The target is glucosamine 6-phosphate N-acetyltransferase from Oppiidae.

Target sequence: MDDNSSGSDVLYSSQLLQTLDYSNAVTSPSKLAKHLVLRPLRCDDYSRGFLDLLSQLTQVGDIDEKLFNERFKQMKNNGNYYVTVVEDVTTSRVICSATLFTEYKFIHNAAMRGRIEDVVVDGEYRGHGLGLLIIETLKLMARSLDCYKLTLDCRDEMIEWYSRLGFIAVPTRSNMLTIRFDD

Starting minibinder: DFIEKIEEFLEENEGEEKELVKAVMEALKEAKEEGMSDEEILKLTMSLFKAYGASEEFIYDHLEYLFF

Predicted complex (target, then binder):
Amino acid sequence: MDDNSSGSDVLYSSQLLQTLDYSNAVTSPSKLAKHLVLRPLRCDDYSRGFLDLLSQLTQVGDIDEKLFNERFKQMKNNGNYYVTVVEDVTTSRVICSATLFTEYKFIHNAAMRGRIEDVVVDGEYRGHGLGLLIIETLKLMARSLDCYKLTLDCRDEMIEWYSRLGFIAVPTRSNMLTIRFDD
Amino acid sequence: DFIEKIEEFLEENEGEEKELVKAVMEALKEAKEEGMSDEEILKLTMSLFKAYGASEEFIYDHLEYLFF
């Protein structure tokens, strides 16, 4: 047993992250600068600017620490959310984040599907391979969790970027349709 | 500033792509004058990259610089 399995402070066990095999990956945590730490989301990342980071991706709204803590607990109790971050320990700020979400299925012999959501790198840290690292990490994590596939949505211009990581656009097979309820 | 990020990338990664960089810089001046949105600017620069035969690696590095 380790501190992470008993720790209410981390969203998921760090052991899952620490045991990933990057030997055939396009990048690895060994390429991180020593002041950058790849780790699970922590319950006190509110104070490390997690929501400020997410605001560079899309609108976040007014989330105070209480609401952040409630959502963190919901995700932890659910157990299908793997929010993974990079912290710059010299500034005590989270500067990169991505979410792996897993879905239980009855199809494919009661399989599990992975989805990547909310990928963001702080504008001051872009162009240094952090996005590549965090997405590769979530791919390896999905494989370690026995997901039968991993999906994501992206803008058209990013399709080729993701293709270098093994993602494939499957045109004409199905469409994503949306109805919005936020007037 | 989105245009400034593109300009920074182009200045740091010109290399052998001098004609491409010149064309994009001129287009960005016009885009700024016309008040084009970031979405329109991204599509414009990607179109120019294709027209000038930019390498896959150049395009990859550009997108990583802007978003990741």

Every structure and every rise or fall in binding described here was predicted by computer, and none was checked by measurement.

The first mutant was F68Y, at the binder's C-terminus, where Phe68 sat among the target's Val119, Val121, Gly131, Met158, Trp161 and Tyr162 and made a backbone hydrogen bond with Gly131. It performed about as well as the starting design in silico and was not kept. Its placement was too uncertain to say what the added hydroxyl did.

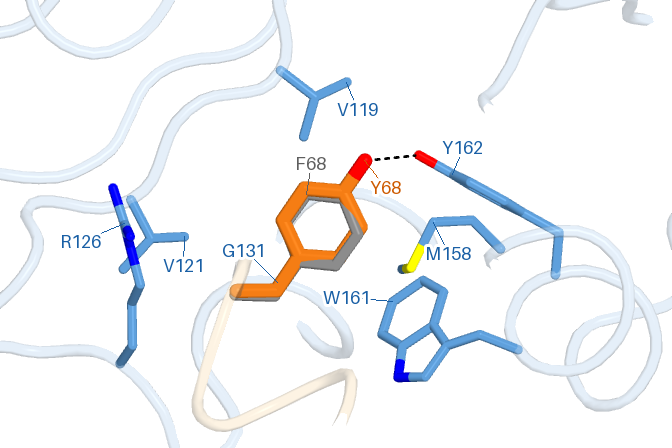
F68Y beside the target's Val119, Val121, Met158, Trp161 and Tyr162, with the old side chain in gray, the new one in orange and target residues in blue. Here and below, any dashes link polar atoms that lie close in one sampled model; some don't hold up in repeat predictions, and the text doesn't count them.

H62F changed a histidine in the binder's fourth helix that had no consistent contact with the target. This mutant outperformed the starting design in silico and became the working design. Phe62 made no lasting contact either, but the binder's Tyr60 now reached the target's Glu160, and Phe68 reached Ile135. The effect was presumably indirect, perhaps through better seating of the helix.

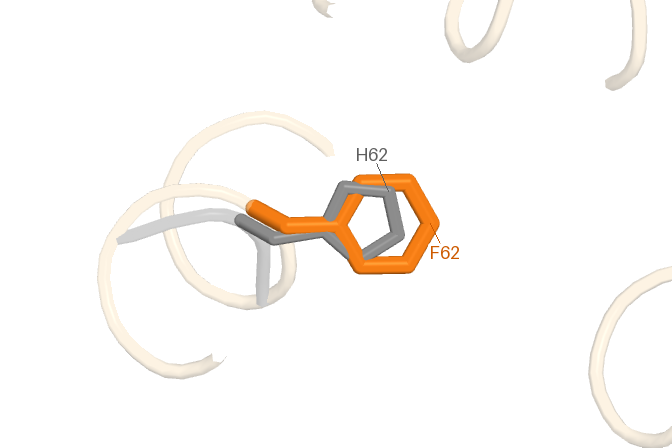
H62F, with no target residue close enough to draw.

F68Y was then tried alongside Phe62, where the terminal phenylalanine filled the same largely hydrophobic pocket and also touched the target's Ile135. In silico, the mutant outperformed the working design and replaced it. Tyr68 kept the pocket contacts, apart from Ile135, and hydrogen-bonded to the target's Tyr162. A ring tipped with a hydroxyl seems to suit a greasy pocket that offers a polar partner, though the benefit appeared only with Phe62 present.

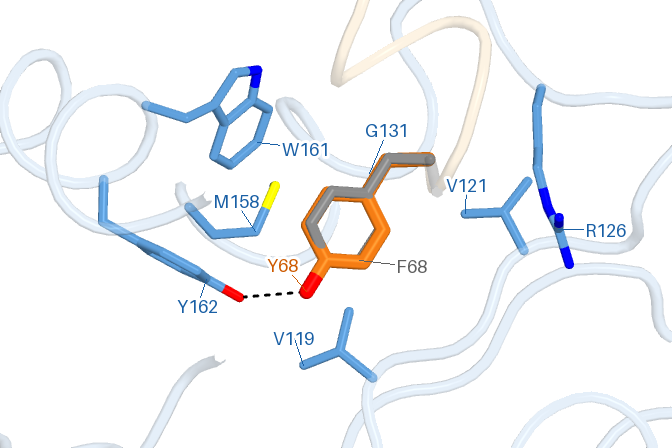
F68Y among the target's Val119, Val121, Gly131, Met158, Trp161 and Tyr162.

K5H/Y60Q/E64Y/L66D altered one position in the first helix and three in the fourth. Lys5 had hydrogen-bonded to the backbone of the target's Gly123, and Tyr60 had rested on Trp161 and Arg164. Glu64 had touched Gly127 and bonded to the Gly129 backbone, while the Leu66 backbone bonded to Arg126. The mutant underperformed badly in silico and was dropped. No reliable bound structure emerged. Losing the Tyr60 ring may have contributed, but the four mutations cannot be separated.

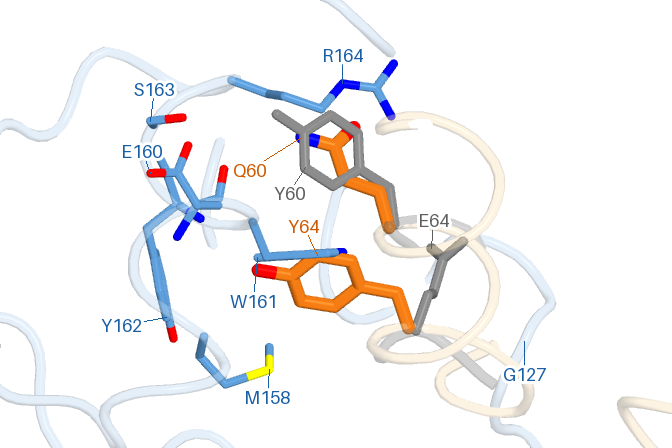
E64Y and Y60Q laid onto the earlier design's pose, near the target's Gly127, Glu160, Trp161 and Arg164.

E33K reversed a charge in the binder's second helix, at a position with no stable target contact. The mutant was level with the working design in silico and was left behind. Lys33 found no partner either.

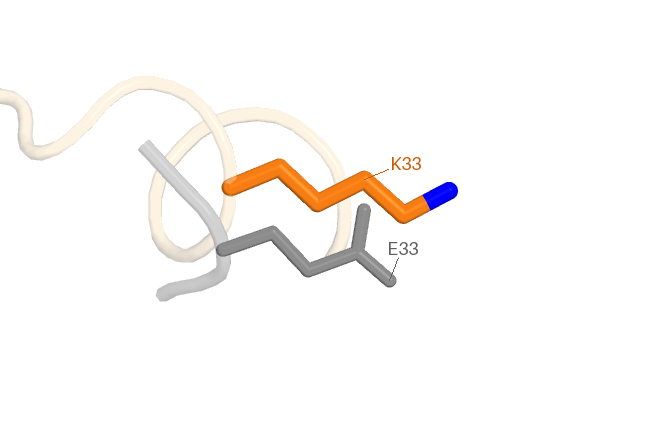
E33K, with no target residue in drawing range.

E39Q/M46E changed the third helix, where Glu39 formed a salt bridge with the target's Arg155 and Met46 grazed Glu157. It underperformed in silico, so the working design stayed. The pose was uncertain, but chemistry suggests two possible costs: glutamine lacks the charge for a salt bridge, and Glu46 would put an acid beside an acid on the target.

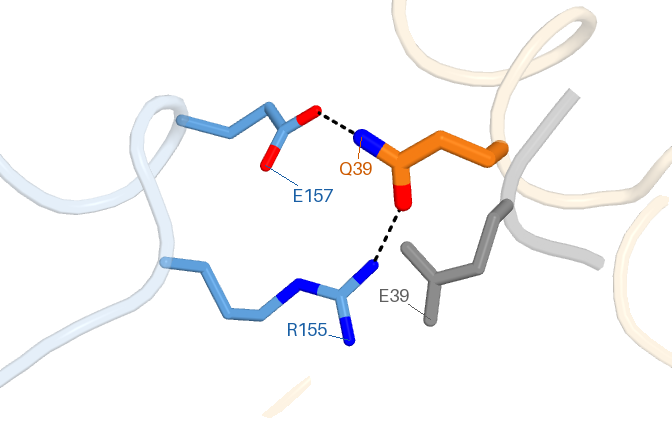
E39Q near the target's Arg155 and Glu157.

E39L/Y60E/L66W/F67L replaced the binder's partner for Arg155, its ring against Trp161 and Arg164, and the leucine whose backbone held Arg126. It also replaced Phe67, which lay against the target's Arg155 and Met158. In silico this mutant underperformed by a wide margin and was discarded. It could not be placed with confidence. Giving up a salt bridge and two aromatic side chains at once may have been too much.

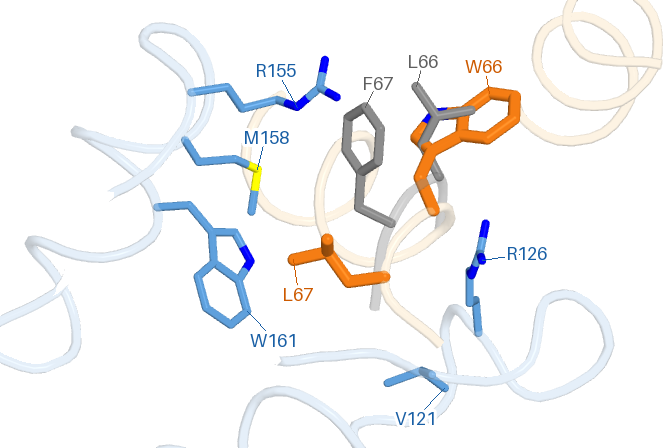
F67L and L66W laid onto the earlier design's pose, near the target's Arg126, Arg155 and Met158.

E12K/E16K/V21R/E39D put positive charges at three binder positions with no regular target contact and shortened the acid paired with the target's Arg155. The combination outperformed the working design in silico and was carried forward. Asp39 kept the salt bridge, the new basic residues stayed off the interface, and the binder's Lys5 lost its bond to Gly123. The shorter acid was evidently tolerated, but these contacts do not explain the gain.

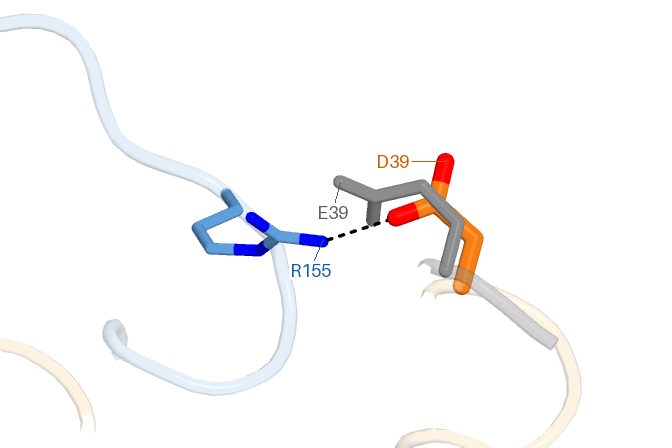
E39D beside the target's Arg155.

E56R/E57V/E64A/F67Y fell entirely in the fourth helix. Glu56 had no fixed partner, Glu57 formed a salt bridge with the target's Arg164, Glu64 engaged Gly127 and Gly129, and Phe67 leaned on Arg155 and Met158. The mutant underperformed in silico and was set aside. Val57 lost the salt bridge, Ala64 made only a backbone bond with Gly127, and Arg56 just brushed Glu160. Tyr67 kept its packing and gained a backbone bond to Arg126, and Tyr68 gained one with Gly131. These additions may not have made up for removing the acids at 57 and 64.

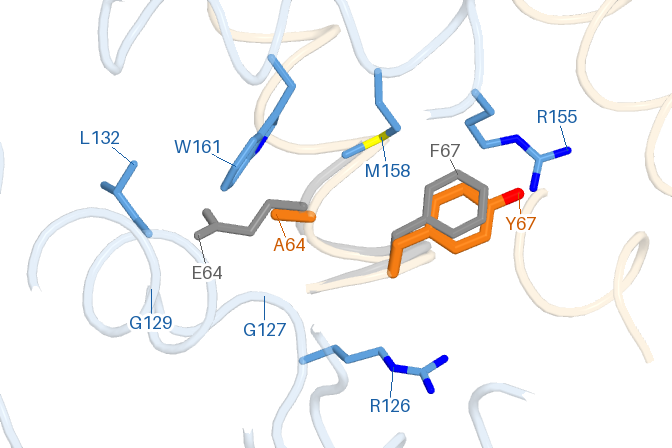
F67Y and E64A near the target's Arg126, Gly127, Gly129, Arg155 and Met158.

E14K/E56K flipped two binder charges, one in a loop and one in the fourth helix, neither with a steady target contact. The pair outperformed the working design in silico and was adopted. Lys14 stayed free, while Lys56 formed a salt bridge with the target's Glu160. The binder's Glu64 also traded its Gly129 bond for a backbone bond with Gly127, along with packing and a hydrogen bond to Trp161. Turning possible repulsion near Glu160 into attraction is a plausible reason, although E56K was never tested alone.

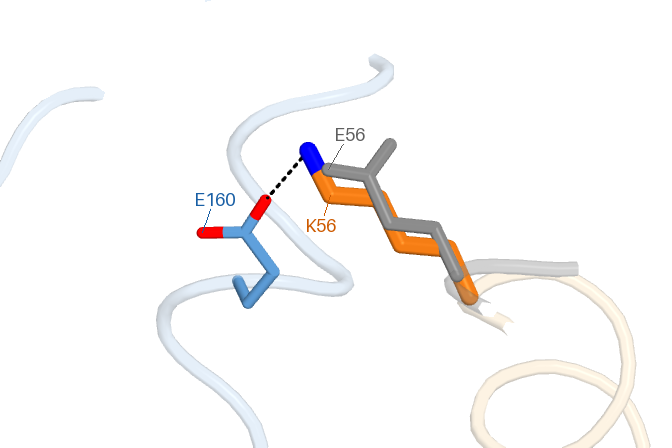
E56K beside the target's Glu160.

In F2H/Y65F/L66Y/F67Y, the outgoing Phe2 had skimmed the target's Arg155, and Tyr65 had skimmed Arg126 and Gly127. Leu66 had its backbone bond to Arg126, and Phe67 its packing on Arg155 and Met158. The result underperformed severely in silico and was not kept. Phe65 and Tyr66 preserved the old contacts, and Tyr67 added hydrogen bonds to Arg126, Arg155 and Glu157. However, His2 fell out of contact, and the binder's Glu64 lost its hydrogen bond to Trp161 and a salt bridge it had been making with Arg164. New bonds at one spot may have come at the cost of the fit nearby.

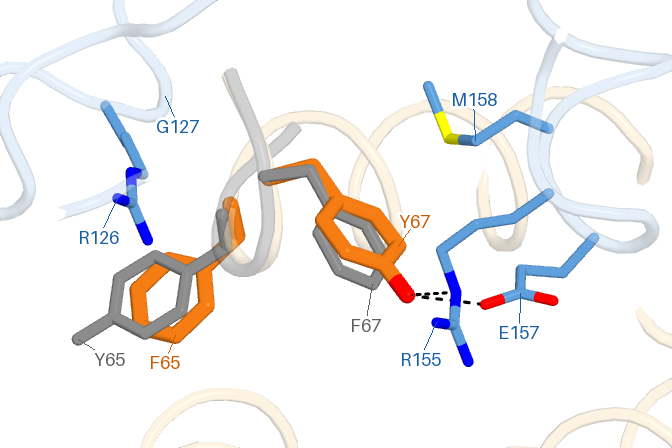
F67Y and Y65F near the target's Arg126, Gly127, Arg155, Glu157 and Met158.

E33K came up again, with the binder's Glu33 still clear of the target. It neither outperformed nor underperformed in silico, and the working design was unchanged. The lysine again had no consistent contact.

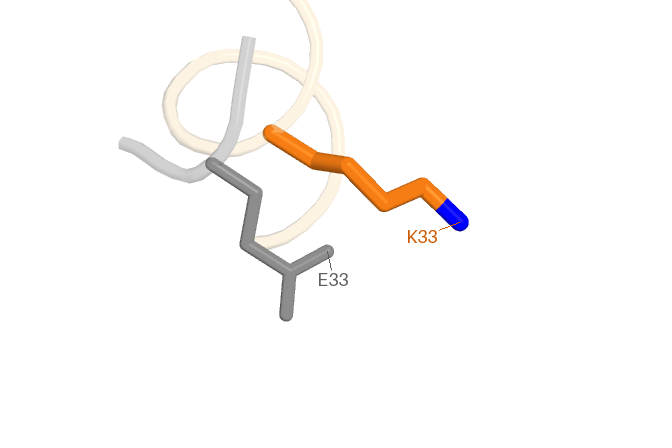
E33K, with no target residue near enough to show.

Y65W/L66F/F67L/Y68N rewrote the binder's C-terminal end. Tyr65 and Leu66 had met the target's loop at Arg126, Phe67 had covered Arg155 and Met158, and Tyr68 had filled the pocket and bonded to Tyr162. This mutant heavily underperformed in silico and was rejected. There was no dependable pose to inspect. A small, polar asparagine seems a poor substitute for a ring among hydrophobic residues, though the other mutations may share the blame.

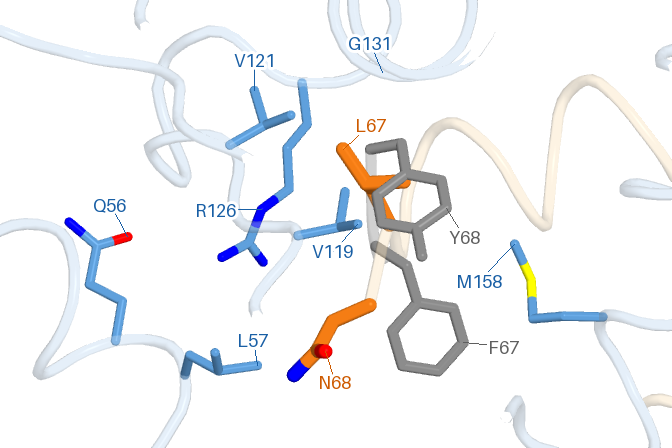
Y68N and F67L laid onto the earlier design's pose, near the target's Val119, Val121, Arg126 and Met158.

D1S/L20A/M46Y/S55A combined three binder positions lacking regular target contacts with Met46, which now lay against the target's Glu157. In silico it outperformed the working design and took its place. Tyr46 kept the Glu157 contact, and the other three stayed uninvolved. The binder's Leu42 gained packing on Arg155 and Lys50 gained a salt bridge with Glu160, while Phe67 let go of Met158. The broad ring may have helped settle the third helix against the target, but its share of the gain is unknown.

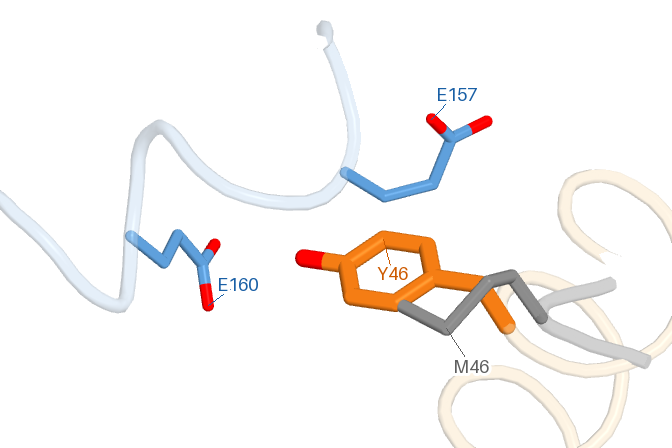
M46Y near the target's Glu157 and Glu160.

E7K swapped acid for base in the binder's first helix, where Glu7 had no lasting target contact. The mutant matched the working design in silico and was not retained. Lys7 had none either, suggesting that extra positive charge does little by itself.

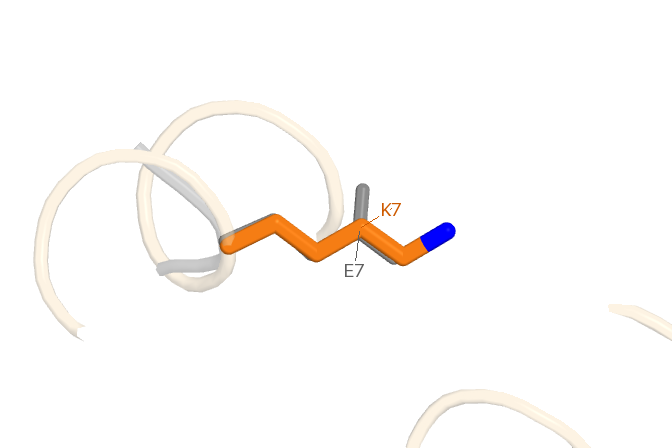
E7K, with no target residue close enough to draw.

K18E/E19D changed two neighbors in the second helix, both off the interface. Performance in silico was essentially unchanged, and the working design stood. Neither new side chain engaged the target.

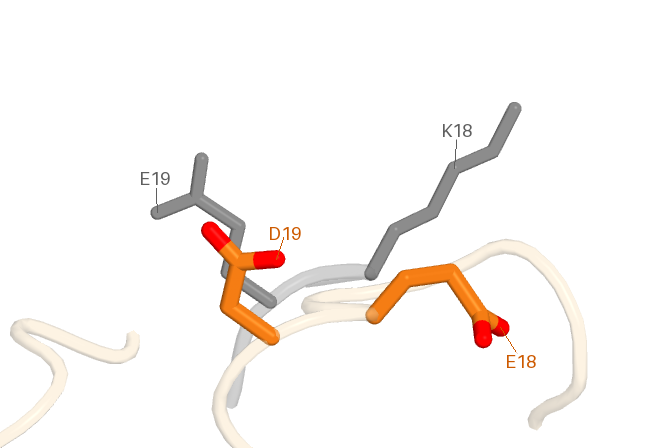
K18E and E19D, with no target residue in drawing range.

E34K reversed another second-helix charge that had no target partner. This mutant ran about even with the working design in silico and was passed over. Lys34 also stayed out of contact, which probably explains the indifference.

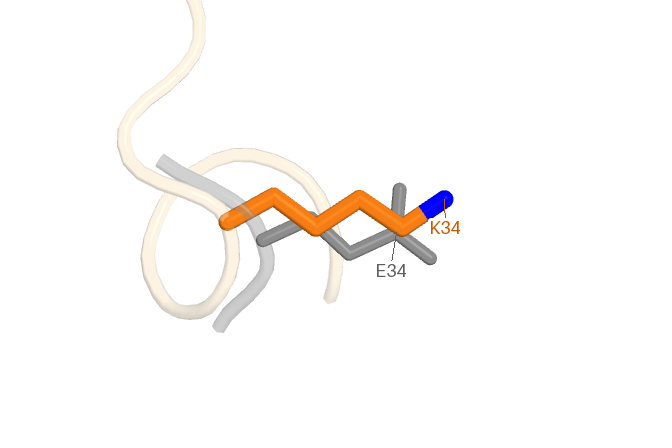
E34K, with no target residue near enough to show.

Y60V replaced only the binder ring that rested on the target's Trp161 and Arg164. It underperformed dramatically in silico and was discarded. Val60 still touched both residues, and Glu160 too. But the binder's Glu64 lost its Trp161 packing and Gly127 backbone bond, and Tyr68 lost its contact with Ile135. Regained contacts of Glu64 with Gly129 and Phe67 with Met158 did not rescue it. A broad ring probably supports this helix as valine cannot, which also fits the poor showing of the mutants containing Gln60 or Glu60.

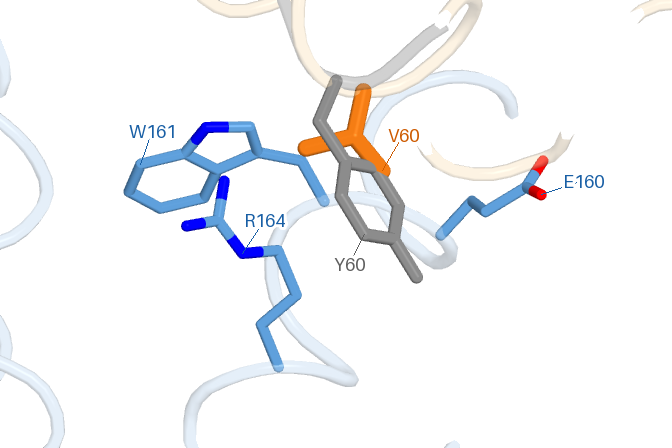
Y60V beside the target's Glu160, Trp161 and Arg164.

The best design overall carried D1S/E12K/E14K/E16K/L20A/V21R/E39D/M46Y/S55A/E56K/H62F/F68Y. It far outperformed the starting design in silico, and its interface was predicted with confidence.

Final sequence: SFIEKIEEFLEKNKGKEKEARKAVMEALKEAKEEGMSDDEILKLTYSLFKAYGAAKEFIYDFLEYLFY

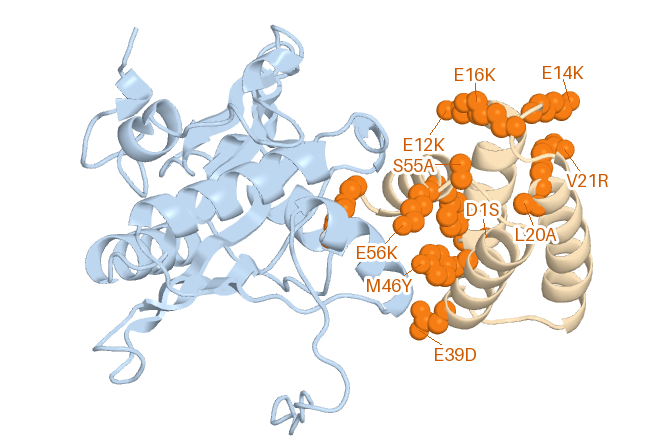
The whole final complex, with the target in pale blue, the binder in pale orange and side chains that differ from the start as orange spheres.

For this target, the predictions favor a binder anchored by aromatic side chains: Tyr60 against the target's Trp161 and Arg164, and Tyr68 in the hydrophobic pocket, bonded to Tyr162. Between them, the binder's Leu63 covers Glu157 and Met158, Glu64 engages Gly127, Trp161 and Arg164, the Leu66 backbone holds Arg126, and Phe67 lies on Arg155. Phe62 appears to help indirectly.

On the third helix, they favor an acid at 39 for the target's Arg155, Leu42 and Tyr46 against Glu157, and Lys50 opposite Glu160. Lys56 also paired with Glu160 when introduced, though that bridge was not among the final contacts.

The clearest thing to avoid is shrinking Tyr60. Evidence from combined mutations also argues against a small polar residue at 68, replacing Phe67, removing the acids at 39, 57 or 64, or placing an acid at 46. Charge reversals at binder positions 7, 18, 33 and 34 made little predicted difference.